# Nanobody substitutions against a DUF2147 domain-containing protein

The target, a DUF2147 domain-containing protein from Hyphomicrobiales: MNRRTSFLLAFPLAAAPGLAEASELAGVWARGDGKARVLVEQCGDDLCATNVWVRPGTRNERVGDTLVMDVDPVGPSRYEGRARDVRRGLTYSMEISLDGAAMETRGCILGKLICRSANWTSLN

The starting nanobody, numbered sequentially along its chain: QVQLQESGGGLVQPGGSLRLSCAASGFTISNYIVSWVRQAPGEGREWVSVIIPALDEIYYVDSVKGRFTIARDNVKNTLYLLMDSLKSDDTAVYYCAKVTDTADGKTRTYWGQGTQVTVSS

Predicted starting complex, target first:
Amino acid sequence: MNRRTSFLLAFPLAAAPGLAEASELAGVWARGDGKARVLVEQCGDDLCATNVWVRPGTRNERVGDTLVMDVDPVGPSRYEGRARDVRRGLTYSMEISLDGAAMETRGCILGKLICRSANWTSLN
Amino acid sequence: QVQLQESGGGLVQPGGSLRLSCAASGFTISNYIVSWVRQAPGEGREWVSVIIPALDEIYYVDSVKGRFTIARDNVKNTLYLLMDSLKSDDTAVYYCAKVTDTADGKTRTYWGQGTQVTVSS
């Protein structure tokens, strides 16, 4: 009579595919000019900033307008990288800094020839 | 295919005016960054004016502010540069440009053949 002793193979627990780490950039942000609110959320390996509200009468912005942001931390609450405007096919260099519920963004095109900064307040 | 055809250059005295035109085909001008770029003899290219549709903004290099106006006609798919109070330093070949990104995230610029502007006393 051969009793087979079952050898318990300890399989390493495969890390469950997790959500990407929640970014401090995520959430709903109001632009300081009062013309737009954006939702920032994970989209694939990137962050997407999507207009969820645009003040009536605002030109050249729409609800659903999306920036696909590929940014990396470069210091405490500071990010740098690129953002692609999906509708326009436009790529910006992007700098982002956070201070509590405040965010400052700077987007540049044409090798930083043309830059625009914005201030944002967290709505969450 | 993207094509840009400039016209309206010429010889003009200081203080004079010109209107440059750029007929665009192969893309819708209102959806892209479009610009005028100039190159003086023996010098690099300089961005003169840029329309940024997504930002509803227009850029001018400091040396032309108040004298030049960029405009577009979306029906004719045509970009304009209205040039007033011309100076000898404005002498250059003027190019129309379209700016877009590529799939690898780099920027691509499409150029026309250029039109010569000469400001001479």

Nothing here was measured: every structure and outcome is a computed prediction.

## Val99 to Phe

The binder's Val99, in CDR3, rests against target Leu110, so what happens if it becomes Phe? Predicted binding is reduced, and the starting design remains the baseline. The candidate cannot be placed reliably on the target, perhaps because the ring needs more room than this position offers.

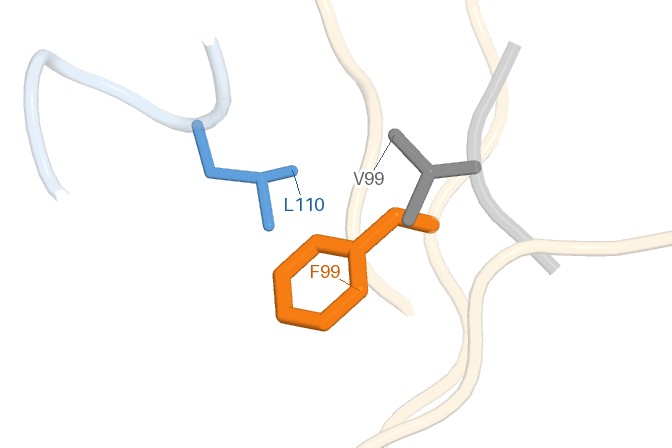
Val99 to Phe beside target Leu110, with the old side chain in gray, the new one in orange and the target in blue. Dashes in these pictures mark polar contacts in a single prediction; a bond that most other predictions lack is treated as absent in the text.

## Tyr59 to Val

Can Val stand in for CDR2's Tyr59, which lies against target Leu113 and Ile114? The candidate ranks lower and is set aside. Its position on the target is uncertain; Val is hydrophobic but may be too short to cover both residues.

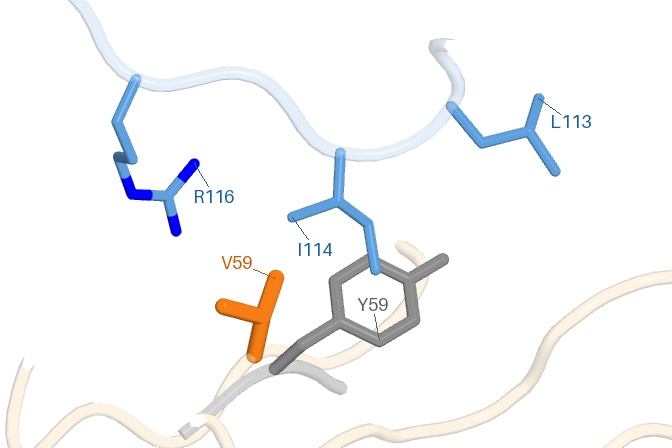
Tyr59 to Val, with target Leu113, Ile114 and Arg116.

## Asn31 to Trp and Val99 to Met

What if CDR1's Asn31, which has no lasting target contact, becomes Trp while Val99, next to target Leu110, becomes Met? The predicted effect is negative, so neither is kept. No dependable complex emerges. Crowding at position 99 would fit both Met and Phe, though Trp31 could also be responsible.

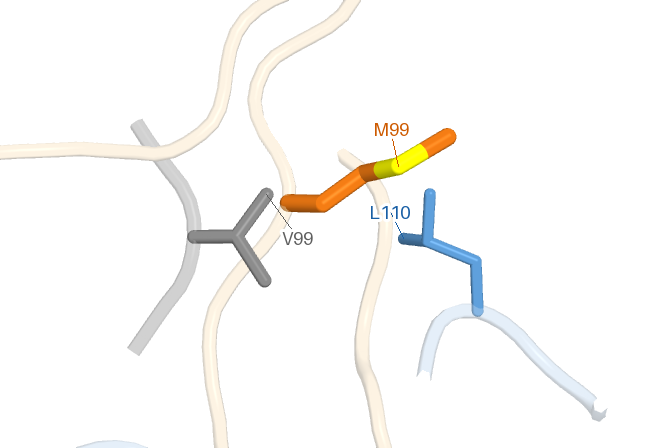
Val99 to Met beside target Leu110.

## Glu57 to Phe

Glu57 in CDR2 forms a salt bridge with target Arg116, so what does an uncharged Phe do here? Predicted binding is improved, and Phe57 enters the baseline. The ring meets target Ile114, and covering that hydrophobic side chain may be worth more than the salt bridge. The gain comes despite other losses: binder Ile33, Ile52 and Asp56 give up their contacts with target Leu90, Ile114 and Arg59, respectively.

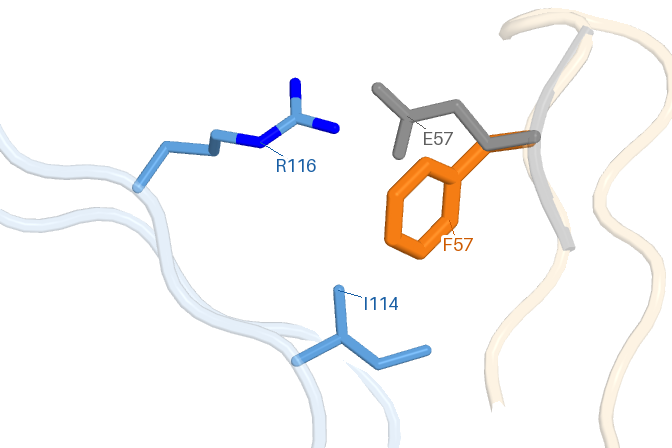
Glu57 to Phe near target Ile114 and Arg116, with the earlier binder superimposed on the new pose.

## Thr100 to Val

Does it matter if CDR3's Thr100, which makes no consistent target contact, becomes Val? Predicted binding is essentially unchanged, and the baseline keeps Thr. Binder Asp101 gains a hydrogen bond to target Thr91, but Val100 itself stays clear of the target, which probably explains the lack of effect.

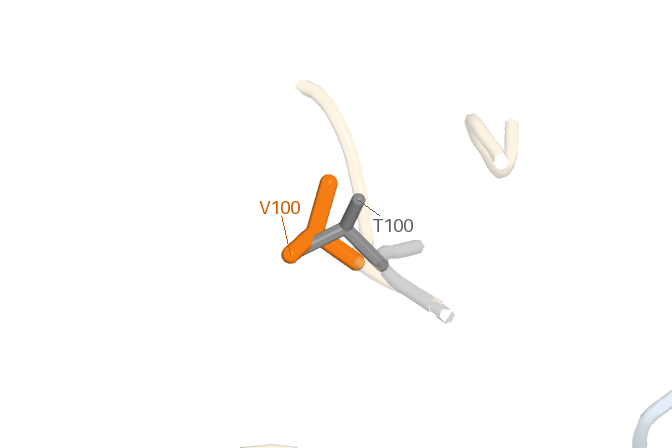
Thr100 to Val, with no target residue near enough to show.

## Asp101 to Ile

What follows when Ile replaces CDR3's Asp101, which touches target Thr91 and hydrogen-bonds to its backbone? This is a predicted gain, and Ile101 is carried forward. It settles against target Ile109, while binder Ile52 regains target Ile114 and binder Ala103 forms a backbone hydrogen bond to Thr91. The binder's Trp47 and Val99 lose target Leu110. A nonpolar side chain seems to suit Ile109, with the loop's backbone taking over the bonding to Thr91.

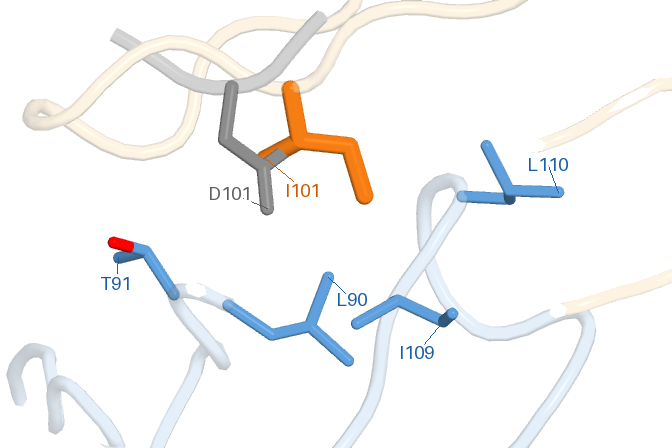
Asp101 to Ile among target Leu90, Thr91, Ile109 and Leu110.

## Val50 to Met and Ala54 to Tyr

In CDR2, Val50 contacts target Leu110, and Ala54 both touches target Arg88 and makes a backbone hydrogen bond to it. How do Met50 and Tyr54 fare together? They come out far behind in the prediction and are dropped. The binder has no reliable placement. Either larger side chain might crowd the interface, but their effects cannot be separated.

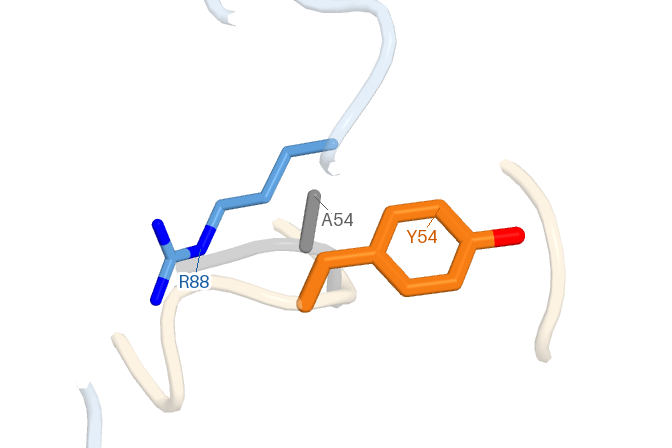
Ala54 to Tyr beside target Arg88, with the candidate superimposed on the earlier pose.

## Leu55 to Phe and Asp104 to Thr

CDR2's Leu55 leans on target Leu90, and CDR3's Asp104 makes a backbone hydrogen bond to target Arg82. What comes of Phe55 with Thr104? The result is a predicted loss, and the baseline stands. Phe55 reaches target Arg88 as well as Leu90, Thr104 keeps the backbone bond, and framework Trp47 regains target Leu110. These contacts do not explain the loss.

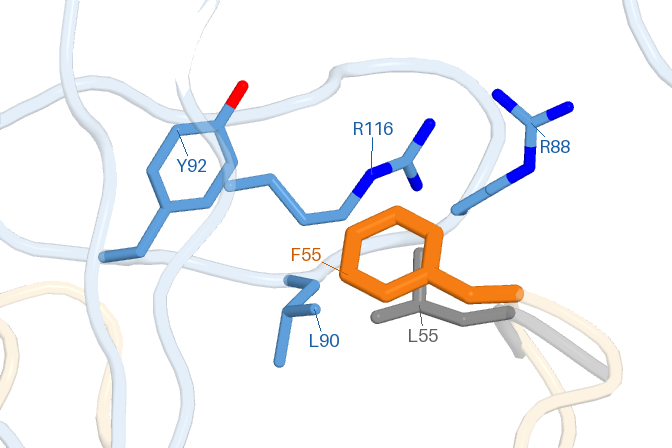
Leu55 to Phe, with target Arg88, Leu90, Tyr92 and Arg116.

## Gly105 to Pro and Thr107 to His

In CDR3, Gly105 grazes target Arg82 and Thr91, while Thr107 just reaches target Leu110. What if they become Pro and His, respectively? Predicted binding is reduced, and both are left out. His107 sits against Leu110, but Pro105 has no stable contact and binder Asp104 loses its backbone bond to Arg82. Proline's restricted backbone may reshape the loop, although this pair does not isolate it.

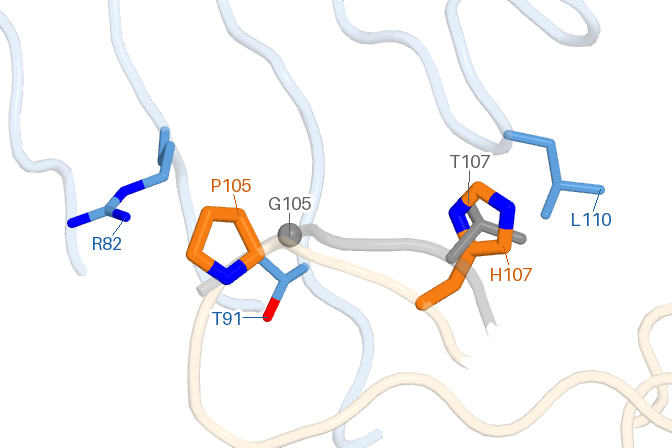
Gly105 to Pro and Thr107 to His, with target Arg82, Thr91 and Leu110.

## Asp104 to Asn

Binder Asp104 has a backbone hydrogen bond to target Arg82, so what happens when Asn removes its charge? The candidate ranks about level, and Asp stays. Asn makes the same bond, suggesting that the main chain matters more here than the charge.

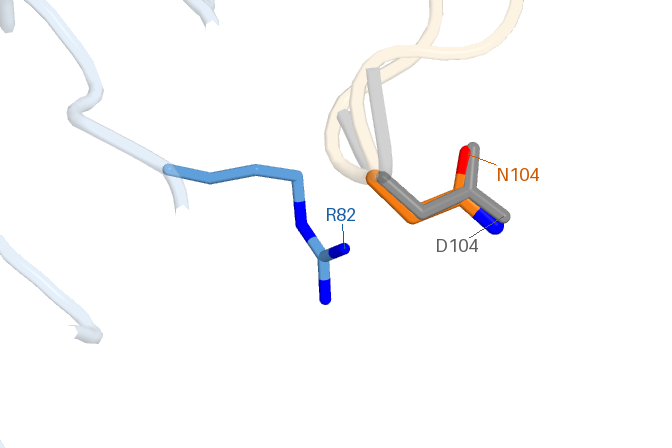
Asp104 to Asn beside target Arg82.

## Ile33 to Val and Tyr59 to Trp

What about shortening CDR1's Ile33, which brushes target Leu90, to Val while enlarging Tyr59, on target Leu113 and Ile114, to Trp? This candidate ranks lower and is not adopted. Val33 makes no persistent contact, Trp59 keeps both partners, and binder Ile52 loses Ile114. The larger ring may disturb nearby packing, but Val33 could contribute too.

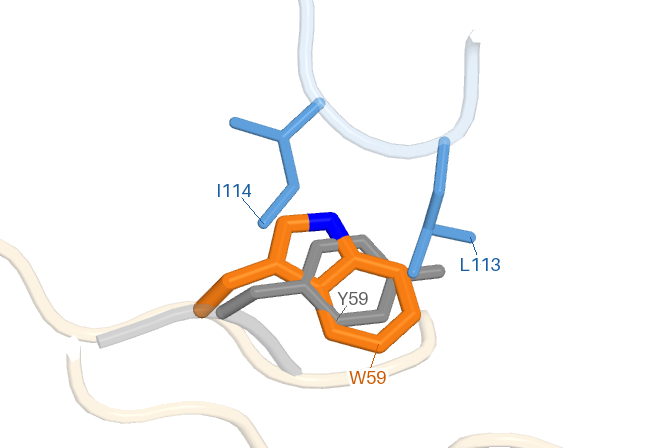
Tyr59 to Trp, with target Leu113 and Ile114.

## Thr107 to Trp

Binder Thr107 only skims target Leu110, so what difference does Trp make? Predicted binding is about the same, and the baseline retains Thr. Trp107 lies against target Leu110 and Gly111, and binder Trp47 also picks up Leu110. Extra contact in this area apparently adds little.

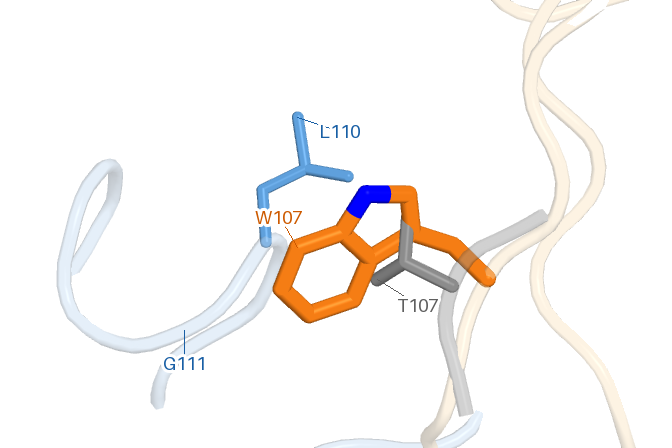
Thr107 to Trp, with target Leu110 and Gly111.

## Ala54 to Gln and Ala103 to Pro

Binder Ala54 touches target Arg88 and has a backbone hydrogen bond to it, while CDR3's Ala103 has one to target Thr91. Where do Gln54 and Pro103 leave the design? It comes out ahead in the prediction and becomes the baseline. Both backbone bonds survive, and Gln54 contacts target Leu90 along with Arg88. The longer side chain may add useful packing, and proline may steady CDR3, but neither can be credited alone.

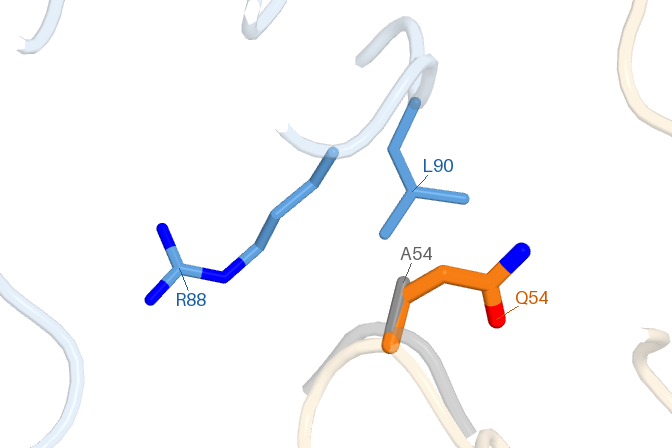
Ala54 to Gln, with target Arg88 and Leu90.

## Ile101 to Leu

Binder Ile101 rests on target Ile109, so how does its isomer Leu compare? The predicted effect is negative, and Ile stays. Leu still reaches Ile109, but binder Ile52 no longer does, and binder Asp104 loses its backbone bond to target Arg82. Where the side chain branches seems to affect how both loops sit.

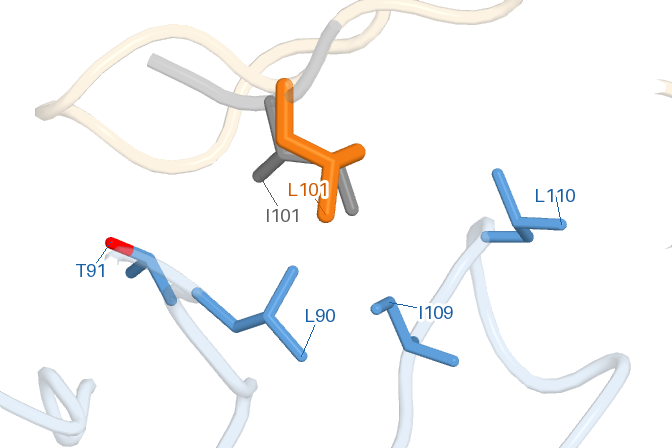
Ile101 to Leu among target Leu90, Thr91, Ile109 and Leu110.

## Ile52 to Tyr and Phe57 to Trp

In CDR2, Ile52 contacts target Ile109 and Ile114, and Phe57 shares Ile114. What happens with Tyr52 and Trp57? Predicted binding is sharply reduced, and neither is retained. The modelled complex is too uncertain to read contacts from. Two enlarged side chains may overfill this patch, though either alone could be the cause.

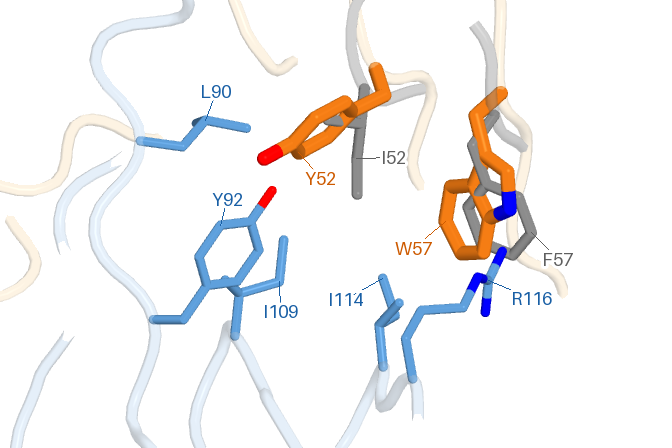
Ile52 to Tyr and Phe57 to Trp superimposed on the earlier pose, with target Leu90, Tyr92, Ile109, Ile114 and Arg116.

## Leu55 to Val and Ile101 to His

What if binder Leu55, on target Leu90, becomes Val while binder Ile101, on target Ile109, becomes His? The pair falls behind in the prediction, leaving the baseline in place. Val55 touches target Arg88 instead, His101 meets target Leu90, Thr91 and Ile109, and binder Val99 regains target Leu110. However, binder Ile52 loses Ile109 and binder Pro103 loses its backbone bond to Thr91. The more polar ring may unsettle CDR3, with Val55's share unknown.

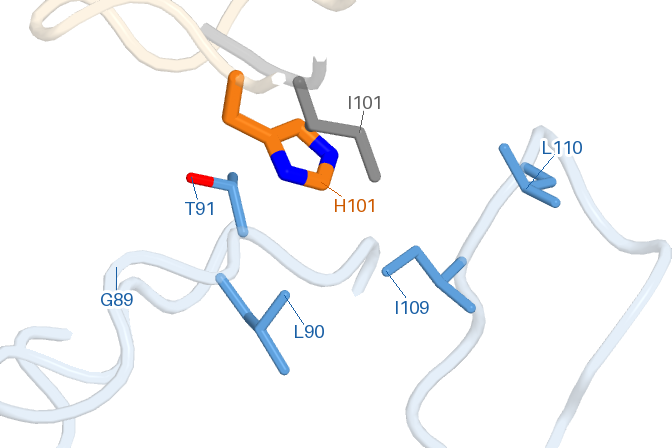
Ile101 to His, with target Gly89, Leu90, Thr91, Ile109 and Leu110.

## Ile101 to Ser

How does a small, polar Ser do in place of the binder's Ile101, against target Ile109? It brings a predicted loss and is discarded. Ser only brushes target Gly89 and Thr91. Binder Val99 recovers target Leu110, but binder Ile52 again loses Ile109, and Pro103 its bond to Thr91. Ile101 probably supports these neighbors as well as making its own contact.

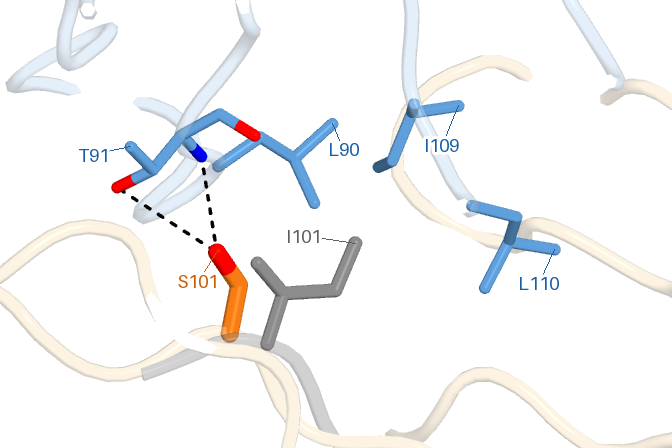
Ile101 to Ser among target Leu90, Thr91, Ile109 and Leu110.

## Gly105 to Ala

Binder Gly105 lightly touches target Arg82 and Thr91, so what does the methyl group of Ala change? The prediction is effectively a tie, and Gly remains. Binder Ala105 and Ile101 both come to rest on Thr91, while binder Asp104 loses its backbone bond to Arg82. These changes may cancel out.

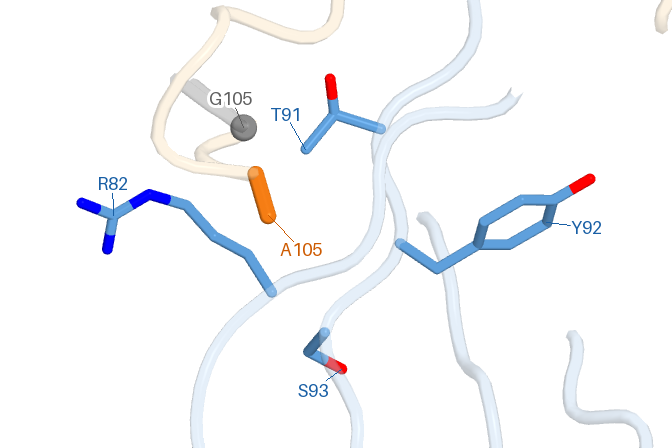
Gly105 to Ala, with target Arg82, Thr91, Tyr92 and Ser93.

## Glu57 to Phe, Asp101 to Ile, Ala54 to Gln and Ala103 to Pro together

The best design of the series carries these four substitutions. It ranks far higher than the start, and its interface is predicted with confidence.

Its sequence: QVQLQESGGGLVQPGGSLRLSCAASGFTISNYIVSWVRQAPGEGREWVSVIIPQLDFIYYVDSVKGRFTIARDNVKNTLYLLMDSLKSDDTAVYYCAKVTITPDGKTRTYWGQGTQVTVSS

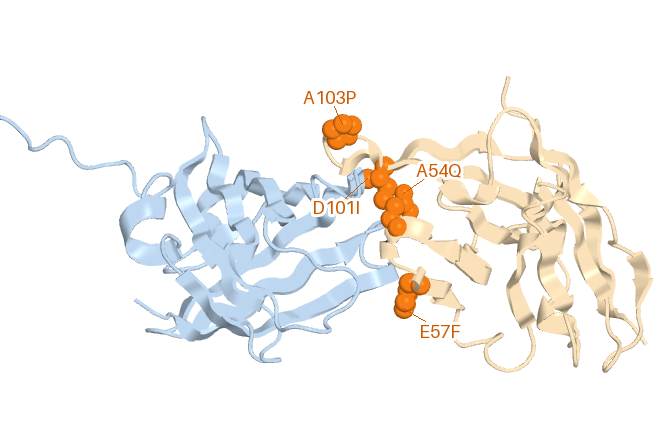
The final complex, with the target in pale blue, the binder in pale orange and the substituted side chains as orange spheres.

What, then, does this target want from a binder? The predictions favor well-fitted hydrophobic cover for target Ile109, Leu110, Leu113 and Ile114. The binder supplies it with aliphatic Val50, Ile52 and Ile101 and aromatic Trp47, Phe57 and Tyr59. Single substitutions give the clearest preferences: Phe over Glu at 57, Tyr over Val at 59, and Ile over Asp, Leu or Ser at 101.

Alongside this patch, binder Gln54 and Leu55 cover target Leu90. Backbone hydrogen bonds link Gln54 to target Arg88, binder Thr102 and Pro103 to target Thr91, and binder Asp104 to target Arg82. Gln54 and Pro103 are favored as a pair, while the charge at 104 appears dispensable.

The predictions argue against bulky side chains at binder position 99 and against the paired enlargements Met50 with Tyr54 and Tyr52 with Trp57. They also give reason for caution about Pro105, Trp59 and replacing Leu55, each tried only alongside another substitution. Added contact, as with Trp107, is not enough by itself: the favored design fits the hydrophobic surface while keeping its backbone hydrogen bonds.